# Nanobody edits against a hydrogenase maturation protease

The target is a hydrogenase maturation protease from unclassified Actinomycetota, possibly a single domain of it.

Target sequence: MRYLIGIGNYYGRDDSVGLRIAEHIGEAGLDRDFRAVDLGGNLLDLVHYLDAESEAVLIVDSARMGLAPSEFAFFTPEQVATRKQLAGLSTHEGDLMKVLEFAASLRDTLPPITILGIEPAELADEPGLSPQLEARFAEYVAAAVGFLTR

Starting nanobody, numbered sequentially along the chain: QVQLQESGGGLEQAGDSLRLSCAASGLTSDIYLMGWFRQAPGKEREFVAYINSNDGDTYYTNSVKGRFTISRDNAKNTVYLQMNSLKPEDTAVYYCARRDIDIVIDPGDTGLYWGQGTQVTVSS

Folding the sequences together gives this model.
């Protein structure tokens, strides 16, 4: 099984983008050959999807990557570990890396893990996406589905 | 290098139809989305439509669903946007876009390529 896993915070403005993408894909039935999962903020549940029978895992999250706001990129956990500018992101990213390290200590092998990072325009204690991310939301959905159906 | 060339823009009346074309050249990844964005005056550039290189699946922004159709001709490396039931709010510069869906090596390399744009103007 392939998984698209949205993480973030529903009340964190653009920090909700991963959750909204996973929710939309599931509601629209776009997960025909994979399963979309709204993980919320409980990152330890991620370990459930990192067993040896998973074929691929795409984690979707907001990430400060040094790109223009609303831009996105695909990268690996190894690239996060070796690039300091990615490692300087919020505690949200640091907790993700700790969960991935924990999963690696429990398993003989991990499935292929890719991160779709979306550069936030606004981070605040409020629901919904900034207008800048909202305008590109369908693009993020197309990129996530396209990656997992390749 | 990827080069994208749009054509088919123009001035139309509301309710009319228009077809945009985008020809691609250059070496490219096997896994990509190709399609259209638009930018109206004073607004951010917004996604319009993509087509997936692998399975041919199509994706549309909500405001164009049912009116616009994206298609491609693999033999010509060309993507088309058929724009029916045009509205004044469809007035924008339309950009052909290609996004390689692959893991980036460097920060700032998004795999995104743009055409130069073609103007579409819809009068009431």
């Amino acid at each position: 099984m392939r998984y698209l896993i949205g993480i973030g915070n529903y009340y964190g403005r653009d920090d909700s983008v991963g959750l909204r993408i996973a929710e939309h894909i599931g509601e629209a039935g776009l997960d025909r050959d994979f399963r979309a999962v709204d993980l919320g903020g409980n990152l330890l549940d991620l370990v459930h999807y990192l067993d040896a029978e998973s074929e691929a895992v795409l984690i979707v999250d907001s990430a400060r990557m040094g790109l223009a706001p609303s831009e996105f990129a695909f990268f690996t956990p190894e690239q996060v570990a070796t690039r300091k500018q990615l490692a300087g992101l919020s505690t949200h990213e640091g907790d993700l890396m700790k969960v991935l390290e924990f999963a690696a200590s429990l398993r003989d092998t991990l499935p292929p893990i890719t991160i779709l990072g979306i550069e936030p325009a606004e981070l605040a204690d409020e629901p919904g996406l900034s207008p800048q991310l909202e305008a590109r939301f369908a693009e993020y959905v197309a990129a996530a589905v396209g990656f997992l159906t390749r | 290098q990827v080069q994208l060339q749009e054509s088919g823009g123009g001035l139309e009346q509301a309710g009319d139809s228009l077809r945009l074309s985008c020809a691609a050249s250059g070496l490219t990844s096997d896994i990509y989305l190709m399609g259209w964005f638009r930018q109206a005056p004073g607004k951010e550039r917004e996604f319009v439509a993509y087509i997936n290189s692998n399975d041919g699946d199509t994706y549309y922004t909500n405001s164009v669903k049912g009116r616009f159709t994206i298609s491609r001709d693999n033999a010509k490396n060309t993507v088309y946007l058929q724009m029916n039931s045009l509205k004044p709010e469809d007035t924008a510069v339309y950009y052909c876009a290609r996004r390689d869906i692959d893991i980036v090596i460097d920060p700032g390399d998004t795999g995104l390529y743009w055409g130069q744009g073609t103007q579409v103007t819809v009068s009431s």

All structures and effects below come from computational prediction, and none has been confirmed by experiment.

## The CDR loops

The first mutant changes three nanobody residues: L to H at position 33 in CDR1, N to D at position 54 in CDR2 and I to N at position 103 in CDR3. The combination is predicted to weaken binding. It trades two hydrophobic side chains for polar ones and adds a charge, but neither it nor the starting design is placed reliably on the target, so contacts offer no explanation.

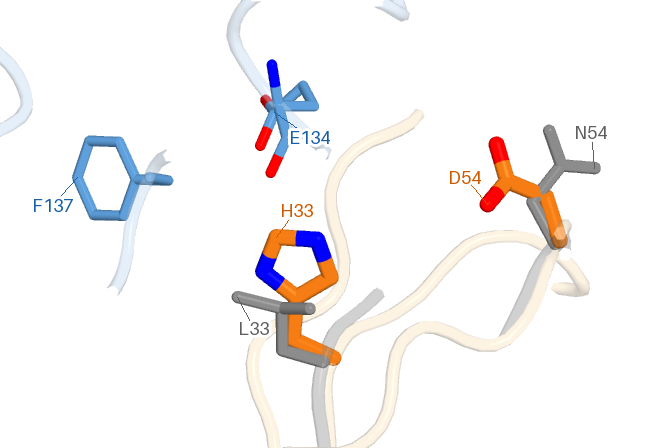
L33H and N54D near target E134 and F137, with the old binder overlaid on the new pose (old side chains gray, new ones orange, target residues blue). Only one of the repeated predictions is pictured each time, with dashes for its possible hydrogen bonds; the description keeps to bonds found in a majority of the models.

D to S at position 55, again made in the starting design, is expected to hurt. It removes a negative charge from CDR2, but the binding mode remains uncertain and the cause is unclear.

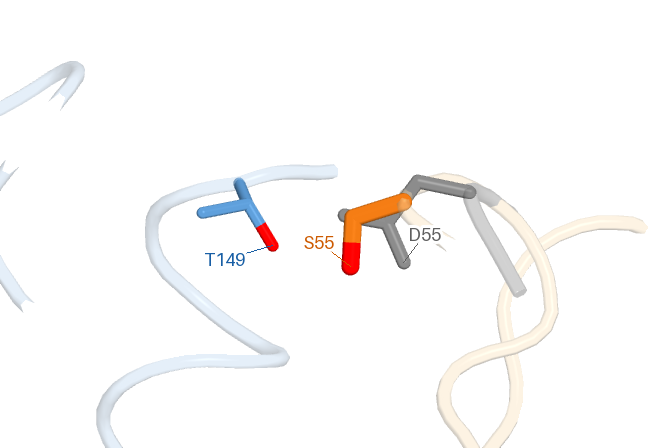
D55S beside target T149.

Two CDR3 edits, I to L at position 101 and V to P at position 104, together give a predicted loss. Leucine moves the side-chain branch outward and proline stiffens the backbone, yet no dependable arrangement emerges in which to judge either.

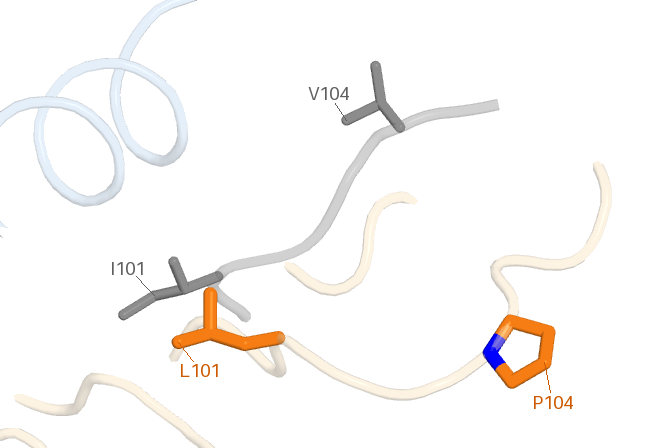
I101L and V104P, with the old binder overlaid on the new pose and no target residue near enough to draw.

The next mutant combines D to G at position 55, I to L at position 101 and I to V at position 105. The predicted gain is large, and this becomes the best design so far. A defined interface appears, with the binder's L101 lying against target F74, on a strand, and A143 and G146, on a helix. These small helix residues plausibly leave room for a leucine to reach the aromatic ring. The binder's V105 backbone hydrogen-bonds to target Q85, while G55 makes no consistent contact. This mutant alone cannot apportion the credit.

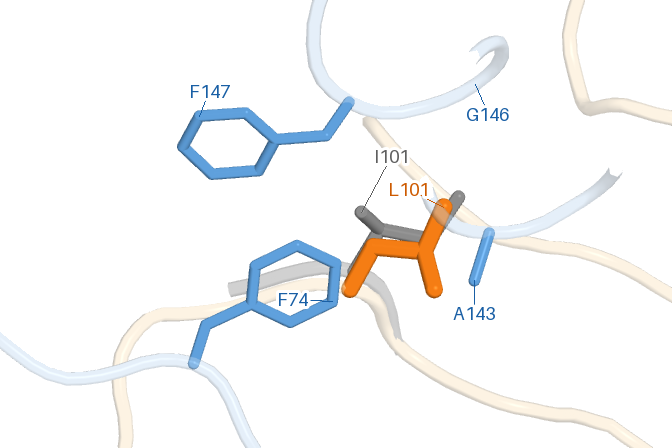
I101L with target F74, A143, G146 and F147.

## Positions facing the target's helix and strand

L to W at position 33 is predicted to weaken binding sharply. In the best design so far, this leucine rests on target helix residues A142 and A143. With tryptophan the pose becomes unreliable, probably because the large ring does not fit where the two surfaces come so close.

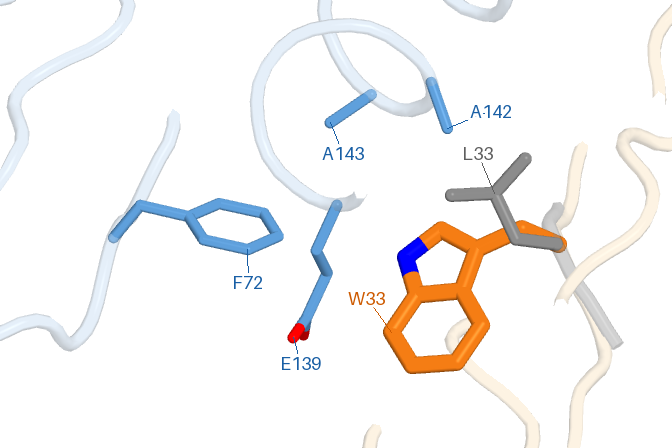
L33W overlaid on the earlier pose, with target F72, E139, A142 and A143.

Pairing D to G at position 57 with R to M at position 99 brings a large predicted loss. The binder's D57, in CDR2, only grazes target V145. Its R99, in CDR3, forms a salt bridge with target E71 and leans on F72, although it also lies near the positive R136. Methionine keeps a long chain but cannot pair with the glutamate. That may explain why the placement becomes uncertain, though the glycine could contribute too.

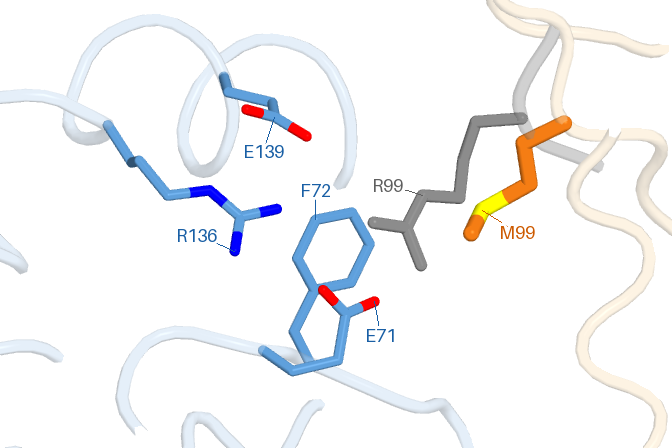
R99M overlaid on the earlier pose, with target E71, F72, R136 and E139.

N to F at position 54, L to F at position 101 and T to S at position 110 are together expected to hurt severely. The binder's N54 just brushes target T149, and its T110, in CDR3, is marginally in touch with target L67 and E71. L101 is the most engaged of the three, so crowding at target F74, A143 and G146 is a plausible, unisolated reason why the model no longer settles on a pose.

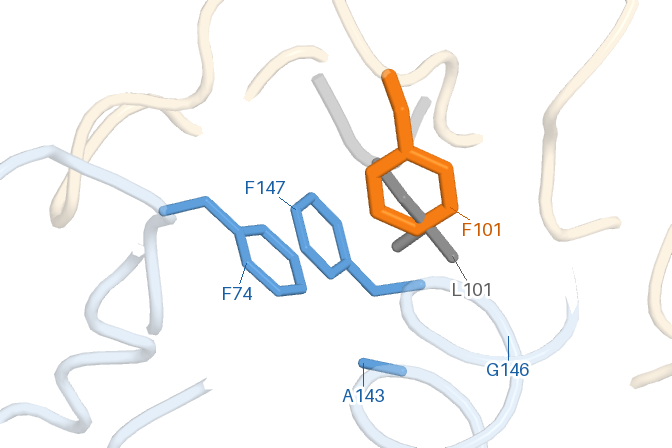
L101F overlaid on the earlier pose, with target F74, A143, G146 and F147.

Changing only L to I at position 101 is predicted to weaken binding. Isoleucine still meets target F74 and G146 but exchanges A143 for F147. Elsewhere, the binder's I103 leaves target F74, R99 gains a hydrogen bond to the target's F72 backbone, and P107 meets target R83. Since the two side chains are the same size, leucine's shape appears to suit the site better. The pose survives with the original isoleucine, which suggests that the edits at 55 and 105, singly or together, help establish it.

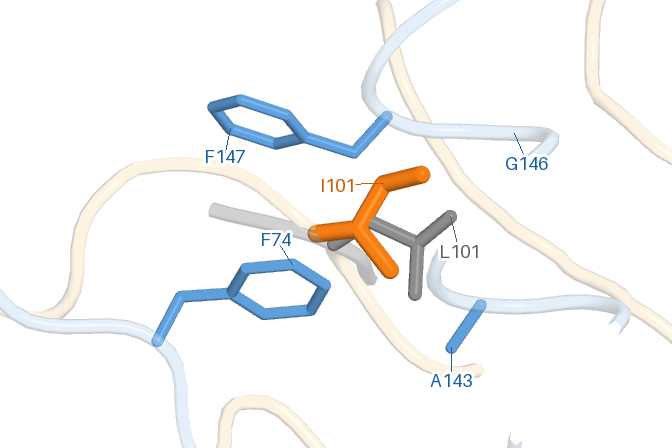
L101I with target F74, A143, G146 and F147.

A mutant carrying R to Y at position 99 and D to M at position 102 shows a large predicted loss. The binder's D102 has only a glancing contact with target F74, whereas tyrosine at 99 gives up the charge that pairs with target E71. No clear binding mode remains. The missing arginine is again a suspect, but both edits remove a charge from CDR3.

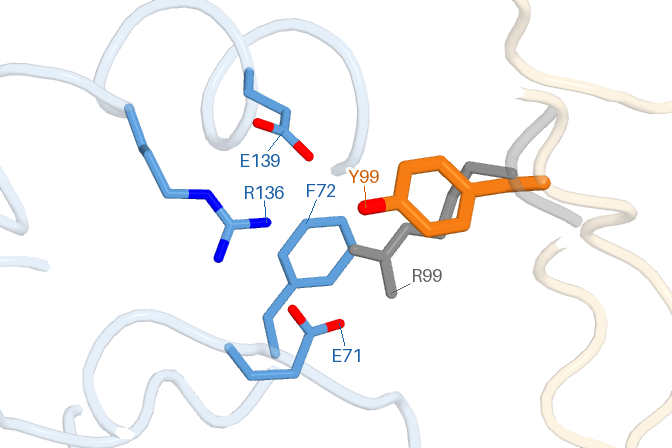
R99Y overlaid on the earlier pose, with target E71, F72, R136 and E139.

L to S at position 101 is expected to hurt badly. Serine is short and polar, poorly suited to covering target F74, A143 and G146, and the complex loses its defined arrangement. Taken with the isoleucine result, this suggests that hydrophobic bulk here holds the pose and that shape refines the fit.

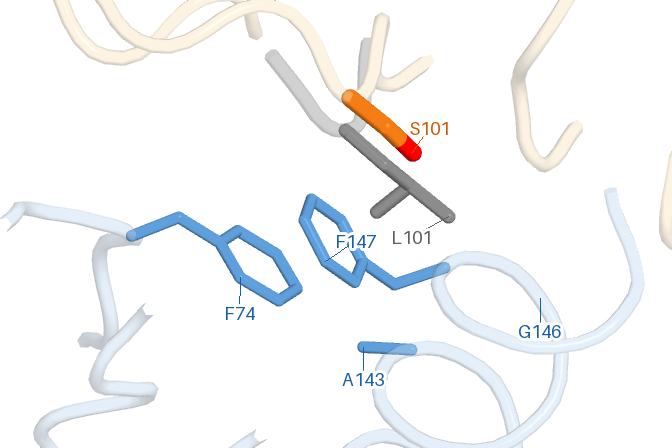
L101S overlaid on the earlier pose, with target F74, A143, G146 and F147.

In CDR1, I to F at position 31 with L to F at position 33 is predicted to weaken binding greatly. The original side chains lie against target R150 and the A142–A143 pair, respectively, and the mutant cannot be placed with confidence. A ring that is too bulky at 33 would agree with the tryptophan result, although the two edits are not separated.

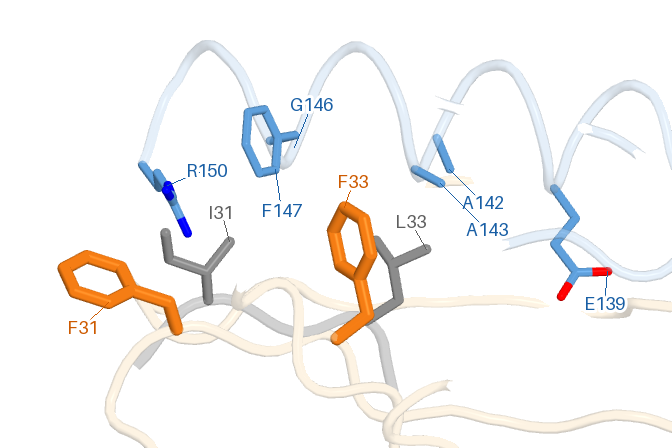
L33F and I31F with target E139, A142, A143, G146, F147 and R150.

## CDR3 and the neighboring CDR2 surface

Three CDR3 edits, L to I at position 101, P to D at position 107 and T to S at position 110, produce a large predicted loss. Isoleucine alone preserves a pose while this mutant does not, so the other edits probably add to the damage. The binder's P107 rests on target Q85, and aspartate replaces its rigid ring with a more flexible, charged residue. A role for the lightly engaged position 110 cannot be excluded.

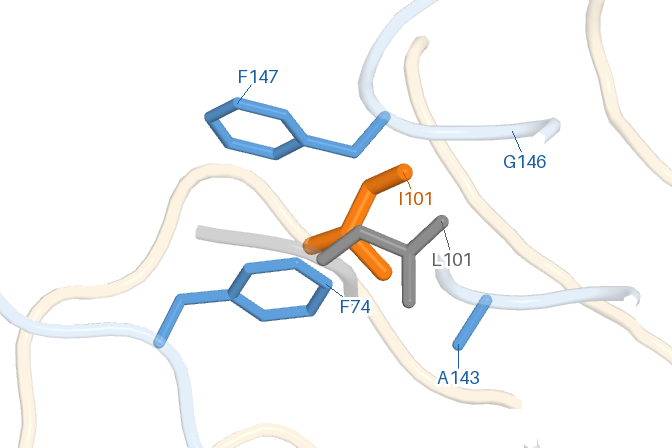
L101I overlaid on the earlier pose, with target F74, A143, G146 and F147.

Y to K at position 59 together with P to Q at position 107 is expected to hurt considerably. The binder's Y59, in CDR2, covers target V141 and A142, a nonpolar stretch of helix that should suit a ring better than a charged lysine. Glutamine removes the proline that meets target Q85. Either change could account for the now uncertain placement.

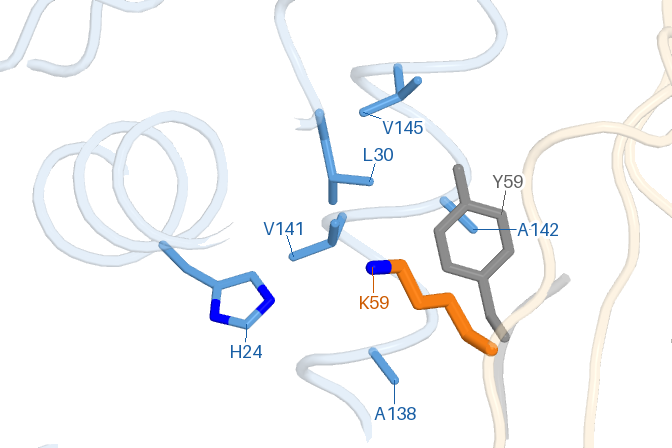
Y59K overlaid on the earlier pose, with target H24, L30, A138, V141, A142 and V145.

With R to V at position 99 and V to Y at position 104, the predicted loss is large. Valine at 99 cannot form the salt bridge to target E71. The binder's V104 touches target A73, and its backbone hydrogen-bonds to Q79 and the F74 backbone, an arrangement that tyrosine might crowd. Every replacement of R99 has left the pose unresolved, though always alongside another edit.

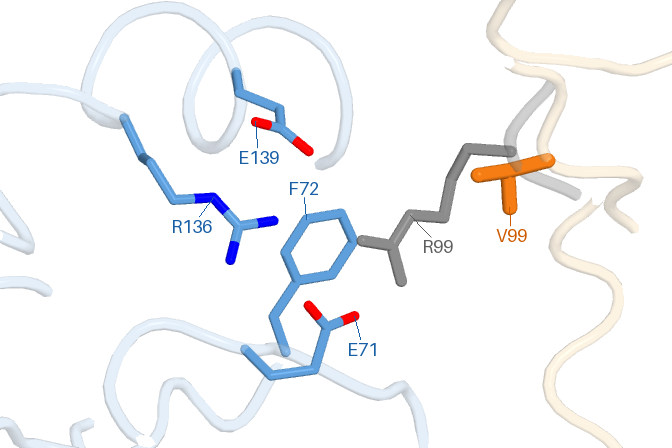
R99V overlaid on the earlier pose, with target E71, F72, R136 and E139.

## The helix end and the strand edge

I to N at position 31 is predicted to strengthen binding, and the mutant takes over as the best design so far. Asparagine keeps the contact with target R150 and adds a hydrogen bond to the backbone of target G146. Near the end of a helix, backbone carbonyls often lack partners, which may be why a small amide serves better than isoleucine.

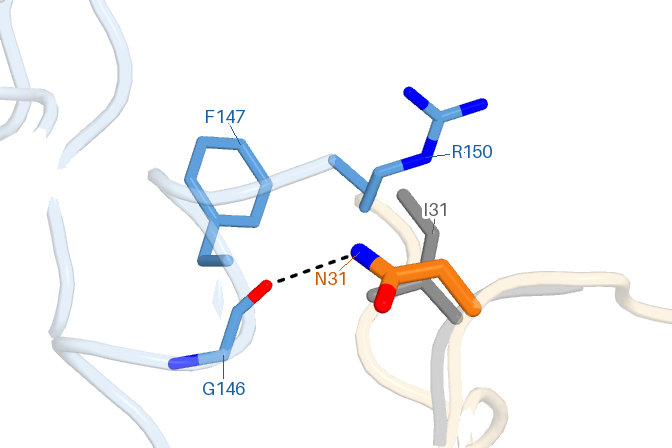
I31N with target G146, F147 and R150.

N to Y at position 31 gives a predicted loss. Tyrosine still lies against target R150, but the bond to G146 disappears. New contacts elsewhere, from the binder's framework F47 to target E139 and from its L101 backbone to target R150, do not compensate. Isoleucine, asparagine and tyrosine all reach the arginine, so the hydrogen bond is the likely distinction.

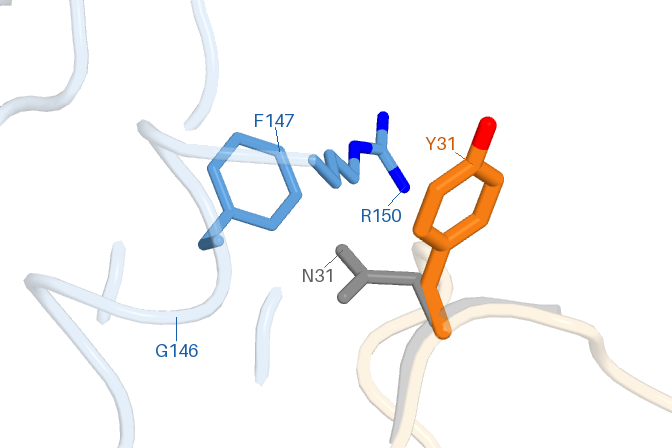
N31Y with target G146, F147 and R150.

G to S at position 55 combined with V to P at position 104 is expected to help, and both edits are kept. Position 55 still has no lasting partner on the target. Proline, lacking an amide hydrogen, gives up the backbone bond to target F74, but it nestles against that residue and retains the bond to target Q79. The binder's F47 gains target E139, while its I103 leaves target F75. A stiffer CDR3 may contribute, though neither edit is isolated. Both new residues appeared in mutants of the starting design with predicted losses, so their value seems to depend on context.

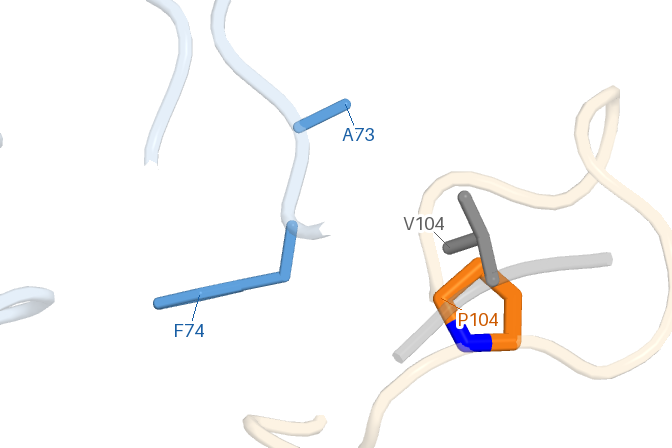
V104P with target A73 and F74.

## The assembled interface

That last mutant is the overall best, with a large predicted gain over the start and a modelled interface of moderate confidence. It carries I to N at 31, D to S at 55, I to L at 101, V to P at 104 and I to V at 105.

Final sequence: QVQLQESGGGLEQAGDSLRLSCAASGLTSDNYLMGWFRQAPGKEREFVAYINSNSGDTYYTNSVKGRFTISRDNAKNTVYLQMNSLKPEDTAVYYCARRDLDIPVDPGDTGLYWGQGTQVTVSS

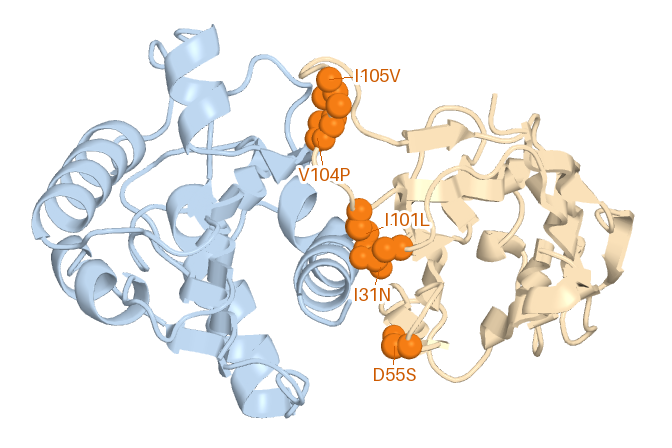
The final complex, with the target pale blue, the binder pale orange and side chains that differ from the start as orange spheres.

## What the target wants from a binder

The predictions favor aliphatic side chains of moderate size against the target's helix and adjoining strand. The clearest cases are leucine at binder position 101, against target F74, A143 and G146, and leucine at 33, against A142 and A143. The binder's I103 extends this surface to target T76, T114 and F147, and P104 meets target F74 while bonding to Q79. Aromatic residues cover more of the helix: binder Y59 lies on V141 and A142, F47 on A138 and E139, and F37 and Y50 on E139.

Around this core, the predictions favor matched polar partners. Asparagine at binder position 31 bonds to the target's G146 backbone, and arginine at 99 pairs with target E71 and bonds to the F72 backbone. In the final model, binder D57 and D102 also form salt bridges with target R32 and R150, respectively.

The predictions argue against tryptophan at 33, serine or isoleucine at 101, and tyrosine or isoleucine at 31. On weaker evidence, drawn only from combined edits, they also disfavor phenylalanine at 33 or 101, tyrosine at 104, and replacing the binder's R99, Y59 or P107.